Side-chain changes in a minibinder against the gliding motility lipoprotein GldD

A tyrosine on a β-strand of the gliding motility lipoprotein GldD lay midway across the site studied here, between a lysine- and arginine-rich edge and a largely nonpolar patch. The binder was a helical minibinder of 64 residues. All structures and outcomes came from computational prediction, and none was tested in the laboratory.

Target sequence: MKINSLIYLLLSSIFILASCEDDVLVKPSAMLRLEYPKPEYRTVETDCPYNFSMNDNATMVKKKRCGTNIYYPNMKATLYLTYQDIRNNNLDSLLQDAQKLAYDHTIKANSIPEQPFVNPDKNVYGMFYMINGNAATQAEFYVTDSINHFLNGALYFDAKPNFDSIYPAVVYLREDIRKLMETITWE

Starting binder sequence: DEDERYFRLWMLIIQIGILGLGEEAFELIEAYDELEDDDDDDDDDALEELYERAVEIIERYKSQ

The predicted pose of the binder on its target:
């Protein structure tokens, strides 16, 4: 009598666990052949007021004043991160310095598309500049929480720019920079 | 403020690179890195000199 009730409870529990066994894992398509390694990311905890996720194929060098250099050996490119705390009403000056690029009519770029970046959950606001052409830098951004932290990033290639020849690396690294911006947290 | 002076210098270096002055930008990046690698506590004169060099490059370019 009681044994039948207990058996049903045990069998019921087993069936609940077994019902998840047939999940088909849909792997992402890997049909596109990439010249560069598929990006894998890890969280970087710094001694500085910002943290981010970085590509496993990159190497990091910490600089004074909470700067960070991120080198991509496969693309022969460096992303330079430059930090400044916001104090003494310097935010307008920091913004002007970072935005100067958009106001210069004499640049060698063919175009500089701008993409606003907004991540309210992390208090990360900024702009991503995509520099198309034979400029020395191919991507520039700034991010800020508008009250305490200001971070600038600029991408440089080791060799003189030939935009057509570096374009696959530029596309890869612009997406990598977006991932970095999406993962920024302030302290 | 020394940190703001380094940051402003860096913004000028980025501007020089965007203007297409890549050789000048890389020379300034190298000089910037040497300034930071120097463990000297007081580099005010060297920092000021590098800043003036960056400004001169931009002004010369814009005057053409």

That tyrosine, Y80, was contacted by both the first and second helices of the binder. The first helix also ran past target L94, L101 and I107, while acidic binder residues faced target K63, K64 and R65. Each round was compared with the parent, the best design up to that point. All changes were made in the binder, and the contact partners named below belong to the target.

Round 1 combined W10K and L28F. In the first helix, W10 had packed against Y80 and T82 and hydrogen-bonded to T82; L28, in the second, had no lasting contact with the target. Predicted binding was greatly reduced. The variant could not be placed with confidence, so either the loss of the tryptophan ring or the added bulk at position 28 could have been responsible.

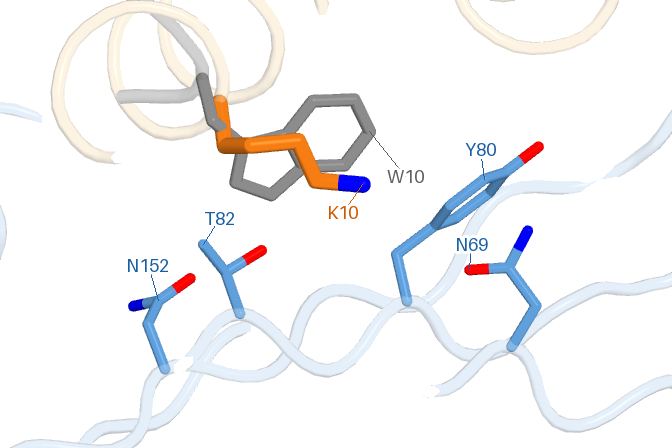
W10K near target N69, Y80, T82 and N152, with the old side chain in gray, the new one in orange and target residues in blue. In every panel, a dashed line is a polar contact in that particular model; the text goes by what most predictions agree on, which may be fewer bonds.

Round 2 introduced E2Q and F7L. E2 had formed a salt bridge with R65, and F7 had nestled among T82, Y83, Q84, L94, F150 and N152. The calculation strongly disfavored the pair and gave no reliable binding mode. A leucine may have filled the space of the phenyl ring poorly, although a charge was removed at the same time.

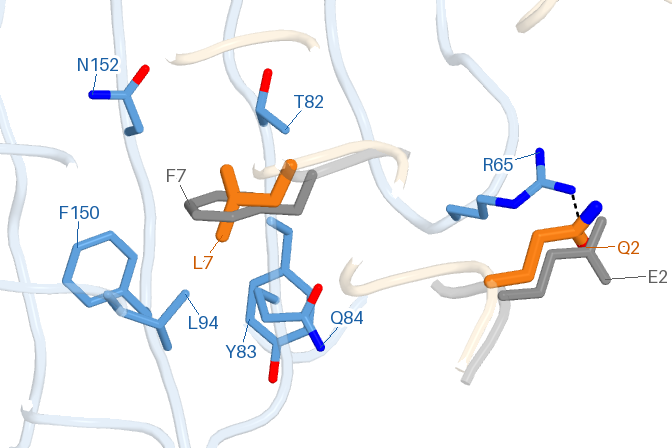
F7L and E2Q with target R65, T82, Q84, L94, F150 and N152.

Round 3 paired W10K with Y32R. W10 had rested on Y80 and T82, whereas Y32, in the second helix, had no steady partner. Predicted binding was greatly improved, and this variant became the parent. K10 lay against T82, and R32 only grazed Y80. Elsewhere, the backbone of binder I14 gained hydrogen bonds to T137 and Y156, and binder F26 reached F157, while E4 lost some of its contacts. A slimmer, polar side chain at position 10 may have let the helix settle against the strands. Since W10K had also been present in round 1, its effect evidently could not be judged apart from the accompanying change.

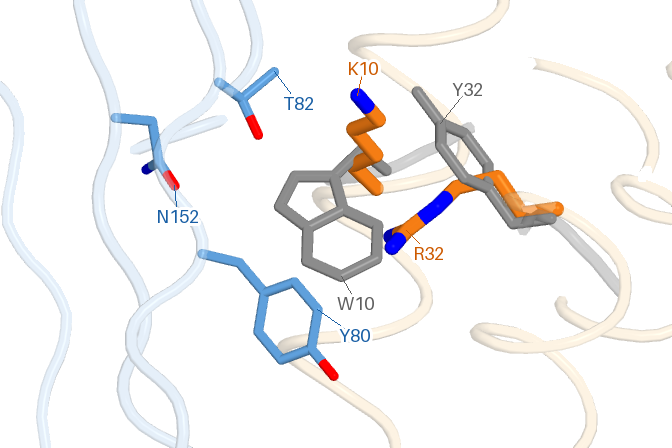
W10K and Y32R with target Y80, T82 and N152.

Round 4 tested E4M and E36I. E4, near the start of the first helix, had hydrogen-bonded to N90, and E36, late in the second, had made a backbone hydrogen bond to K64. The predicted effect was positive, and both changes were carried forward. M4 packed against N90, S93 and L94, and I36 against K64 and R65; binder K10 also gained a hydrogen bond to the Y80 backbone. Methionine plausibly suited the leucine on the target helix, and isoleucine the hydrocarbon stems of the basic residues, but their contributions were not separated.

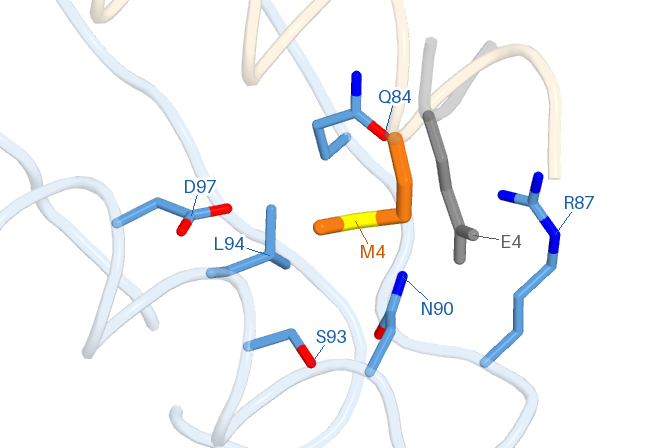
E4M with target N90, S93, L94 and their neighbours.

In round 5 the changes were G22H and D39Y. G22, in the second helix, had just brushed A136, and the loop residue D39 had formed a salt bridge with R65. The variant was much less likely to bind, by the model, and its position on the target was uncertain. Histidine may have crowded a close approach to the A136 loop, and tyrosine could not preserve the charge pair.

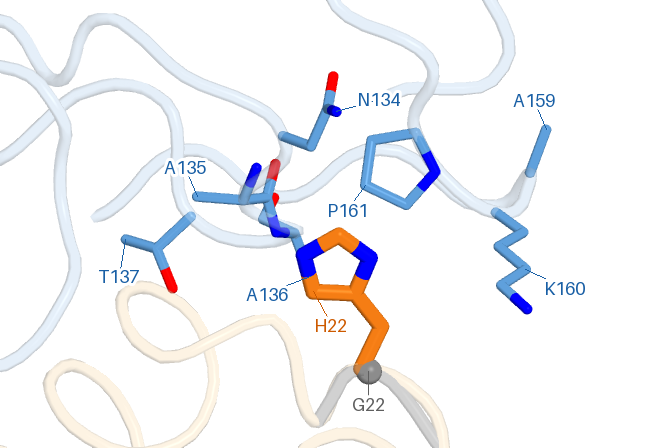
G22H, laid onto the parent's pose, near target N134, A135, A136 and T137.

Round 6 brought together E2N and F7R. E2 had paired with R65, while F7 had been surrounded by Q84, L94, D97, F150 and N152. This design underperformed by a wide margin in silico, with no dependable placement. Putting a charged group against L94 and F150 was a likely cost, though E2N could also have contributed.

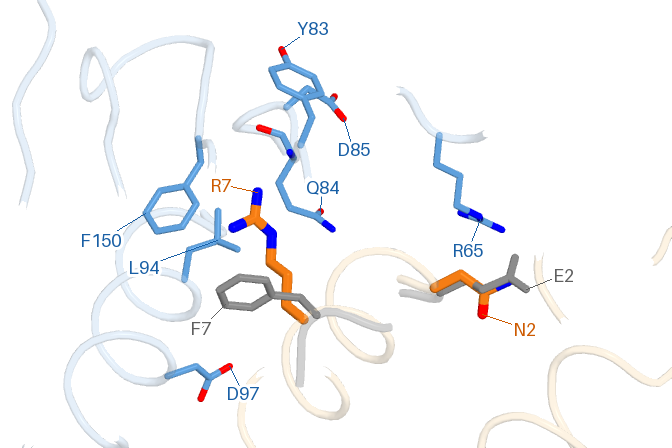
F7R and E2N, laid onto the parent's pose, with target R65, Q84, L94, D97 and F150.

Round 7 made the changes D37G and D39L. At the end of the second helix, D37 had formed a salt bridge with K63 and a backbone hydrogen bond to K64; D39 had paired with R65. The predicted effect was strongly negative, and no convincing complex emerged. The basic edge of the target probably needed these acidic partners, and glycine may also have loosened the helix end.

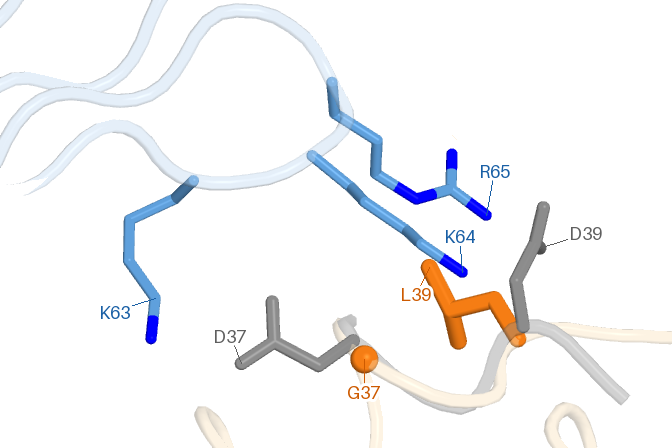
D37G and D39L, laid onto the parent's pose, with target K63, K64 and R65.

Round 8 combined R8A and D33E. R8, in the first helix, had formed a salt bridge with D97. D33, in the second, had paired with K63 and hydrogen-bonded to N69. Predicted binding fell sharply, and the model found no trustworthy pose. Because glutamate retained the charge at position 33, removal of the R8 salt bridge was the more obvious suspect.

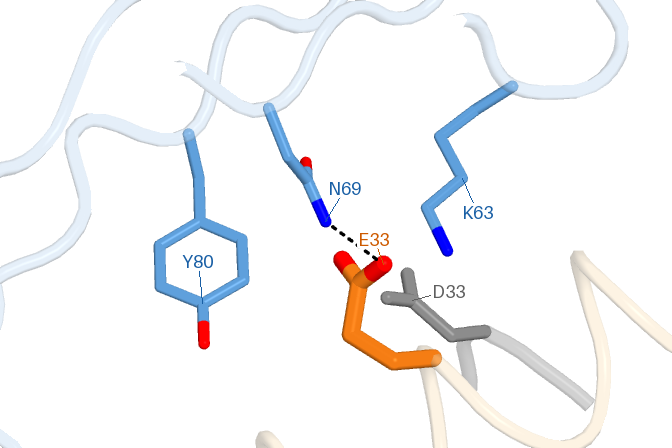
D33E with target K63, N69 and Y80.

Round 9 examined Q15L and F26Y. Q15, in the first helix, had lain against L101, and F26, in the second, against Y156, F157 and D158. The calculation heavily disfavored this variant, leaving its binding mode unresolved. Loss of a polar amide near D104 or a poorly accommodated hydroxyl at position 26 might have mattered, but no contacts were available to decide.

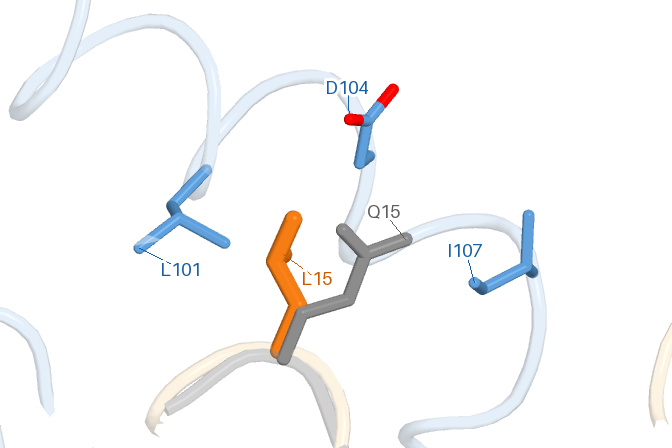
Q15L, laid onto the parent's pose, with target L101, D104 and I107.

Round 10 joined E30D to D33E, both in the second helix. E30 had no persistent target contact, and D33 had engaged K63 and N69. The variant outperformed the parent in silico and replaced it. E33 kept the salt bridge to K63 and the hydrogen bond to N69 while adding packing against Y80; D30 remained out of contact. The extra methylene of glutamate offered a plausible explanation, although an indirect effect of D30 was not excluded. The result also strengthened the case against R8A in round 8.

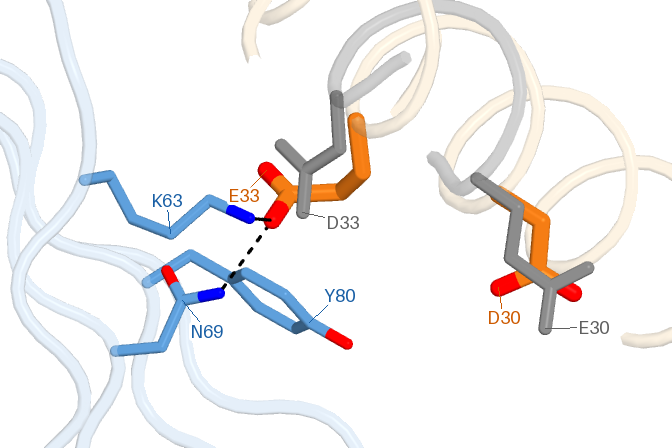
D33E and E30D with target K63, N69 and Y80.

In round 11, F7Y accompanied F26M. F7 had occupied the pocket by L94 and F150, and F26 had packed on Y156 and F157. Predicted binding was reduced. Y7 kept the contacts of the phenylalanine and added a hydrogen bond to the L94 backbone, but M26 only skimmed Y80, Y156, F157 and D158, and binder I18 lost contact with L101. Looser packing may have outweighed the new hydrogen bond.

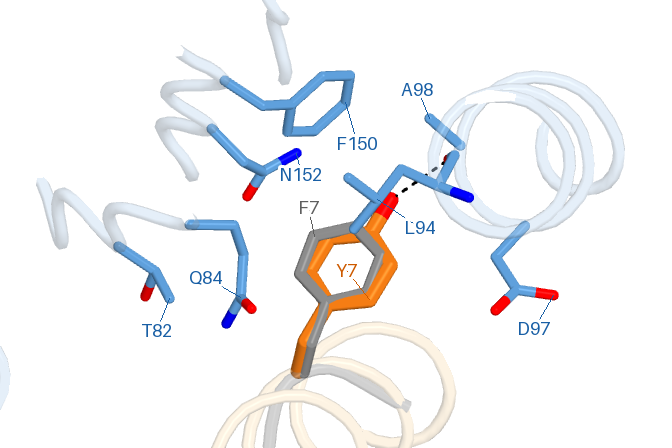
F7Y with target Q84, L94, D97, F150 and N152.

Round 12 tested M11Q and K62L. M11, in the first helix, had rested on D97 and A98, and K62, in the third, on T106. By the model, binding became far less likely, and no pose was well supported. Glutamine may have been too polar for the surface around A98, though the effect of replacing the lysine could not be separated.

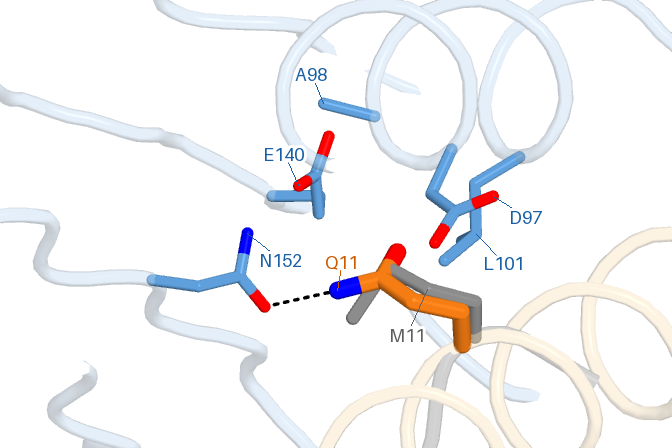
M11Q with target D97, A98, L101, E140 and N152.

Round 13 introduced Q15I and K62R. In this parent Q15 had hydrogen-bonded to D104, and K62 had touched T106. The predicted effect was markedly negative, with the binder no longer reliably positioned. Arginine conserved the charge, whereas isoleucine, like leucine in round 9, could not offer a side-chain hydrogen bond. This pointed tentatively to a need for polarity at position 15.

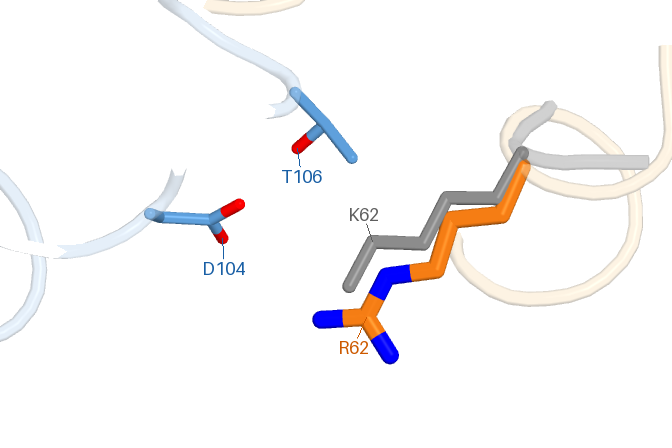
K62R, laid onto the parent's pose, with target D104 and T106.

Round 14 paired F7Y with E33Y. F7 had packed by L94 and F150, while E33 had contacted K63, N69 and Y80. The design underperformed badly in silico. It adopted a different pose, in which Y7 had no steady contact and Y33 packed against Q84 and L94 and hydrogen-bonded to D97. As F7Y had stayed in its pocket in round 11, losing the acid opposite K63 was the likelier cause of the shift.

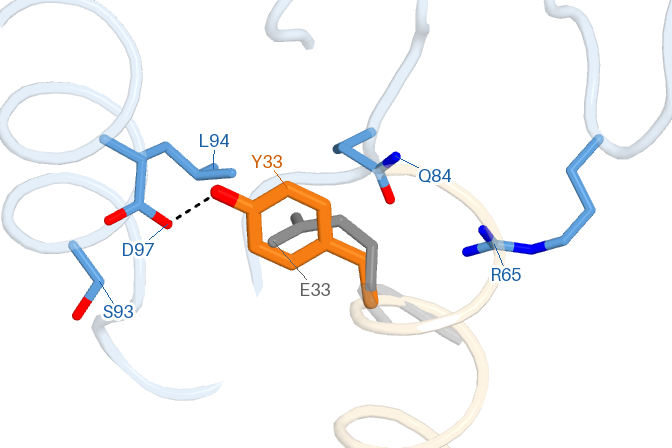
E33Y, with the parent laid onto the new pose, near target Q84, L94 and D97.

Round 15 made the changes R32E and E33D. R32 had lightly touched T82, and E33 had spanned K63, N69 and Y80. The pair was disfavored by the calculation. E32 found no stable partner, and D33 kept only the salt bridge to K63; binder K10 also lost its hydrogen bond to the Y80 backbone. The shorter reach of aspartate was consistent with round 10, but the charge reversal at position 32 may have shared the blame.

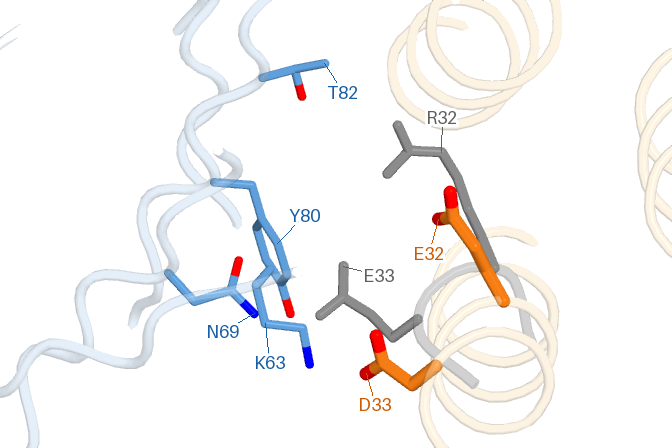
E33D and R32E with target K63, N69, Y80 and T82.

Round 16 combined E2K and F26H. E2 had formed a salt bridge with R65, and F26 had packed on Y156 and F157. Predicted binding was essentially unchanged, and the parent was retained. K2 still lay against R65 despite their like charges, and H26 hydrogen-bonded to the F157 backbone. Unless the two effects cancelled, the E2 salt bridge contributed little, which suggested that position 7 accounted for the losses in rounds 2 and 6.

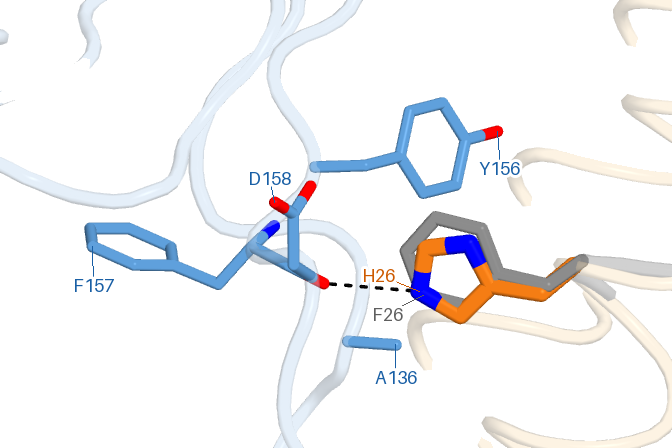
F26H with target A136, Y156, F157 and D158.

Round 17 examined Y6I and L12F, both in the first helix. Y6 had lain against R65, and L12 had no regular contact with the target. Predicted binding was greatly reduced. I6 still touched R65 and F12 stayed out of contact, but the backbone hydrogen bonds from binder D3 to Q84 and from binder I14 to T137 disappeared. The helix may have shifted, although these contacts did not fully explain so large a drop.

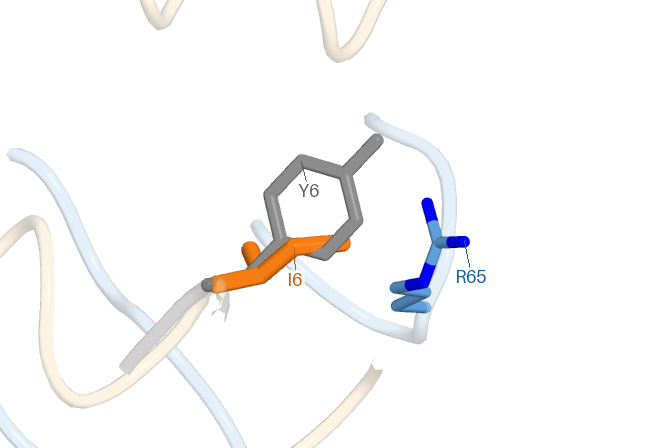
Y6I with target R65.

Round 18 tested F26R and R32Y. F26 had rested on Y156 and F157, and R32 had made a glancing contact with T82. The calculation strongly disfavored the variant. R26 hydrogen-bonded to the backbone of F157, D158 and A159, while Y32 had no steady partner and binder K10 lost its hydrogen bonds to the Y80 and N152 backbones. The new polar contacts apparently did not compensate for the lost ring packing, the reversal of Y32R, or both.

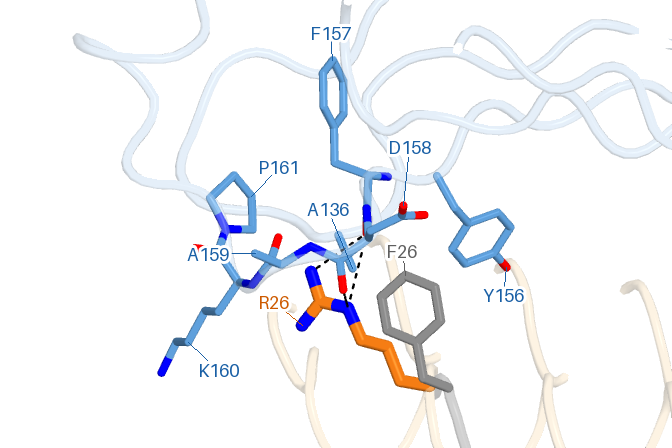
F26R with target Y156, F157, D158 and A159.

The best design overall was that of round 10, which carried E4M, W10K, E30D, Y32R, D33E and E36I. Its interface was modelled with confidence, and its predicted binding was greatly improved over the start.

Final binder sequence: DEDMRYFRLKMLIIQIGILGLGEEAFELIDAREELIDDDDDDDDDALEELYERAVEIIERYKSQ

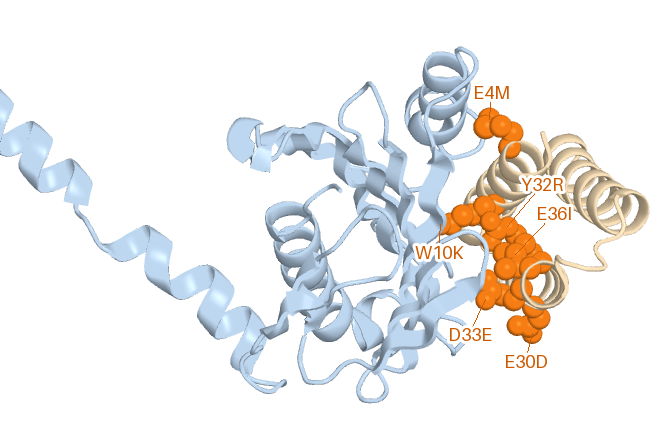
The final complex, with the target in pale blue, the binder in pale orange and the side chains that differ from the start as orange spheres.

Taken together, the predictions favored a first helix with nonpolar side chains along the target helix: methionine at binder position 4 by L94, phenylalanine at 7 by L94 and F150, and methionine at 11 by A98. Binder I14 and I18, which were never varied, continued this stripe toward L101 and I107. Polar residues accompanied it, with R8 opposite D97, Q15 near D104, and K10, introduced together with R32, hydrogen-bonding to T82, N152 and the Y80 backbone.

Along the second helix and following loop, the calculations favored glutamate at 33 to reach K63, N69 and Y80, isoleucine at 36 against K64, and acids at 37 and 39 facing the basic edge. Phenylalanine at 26 suited Y156 and F157, and histidine appeared tolerated. The disfavored designs suggested avoiding replacement of F7, loss of the R8 charge or of those acids, nonpolar residues at 15 and bulk at 22. Added hydrogen bonds did not guarantee better predicted binding, and because changes came in pairs, each single-residue preference remained an inference.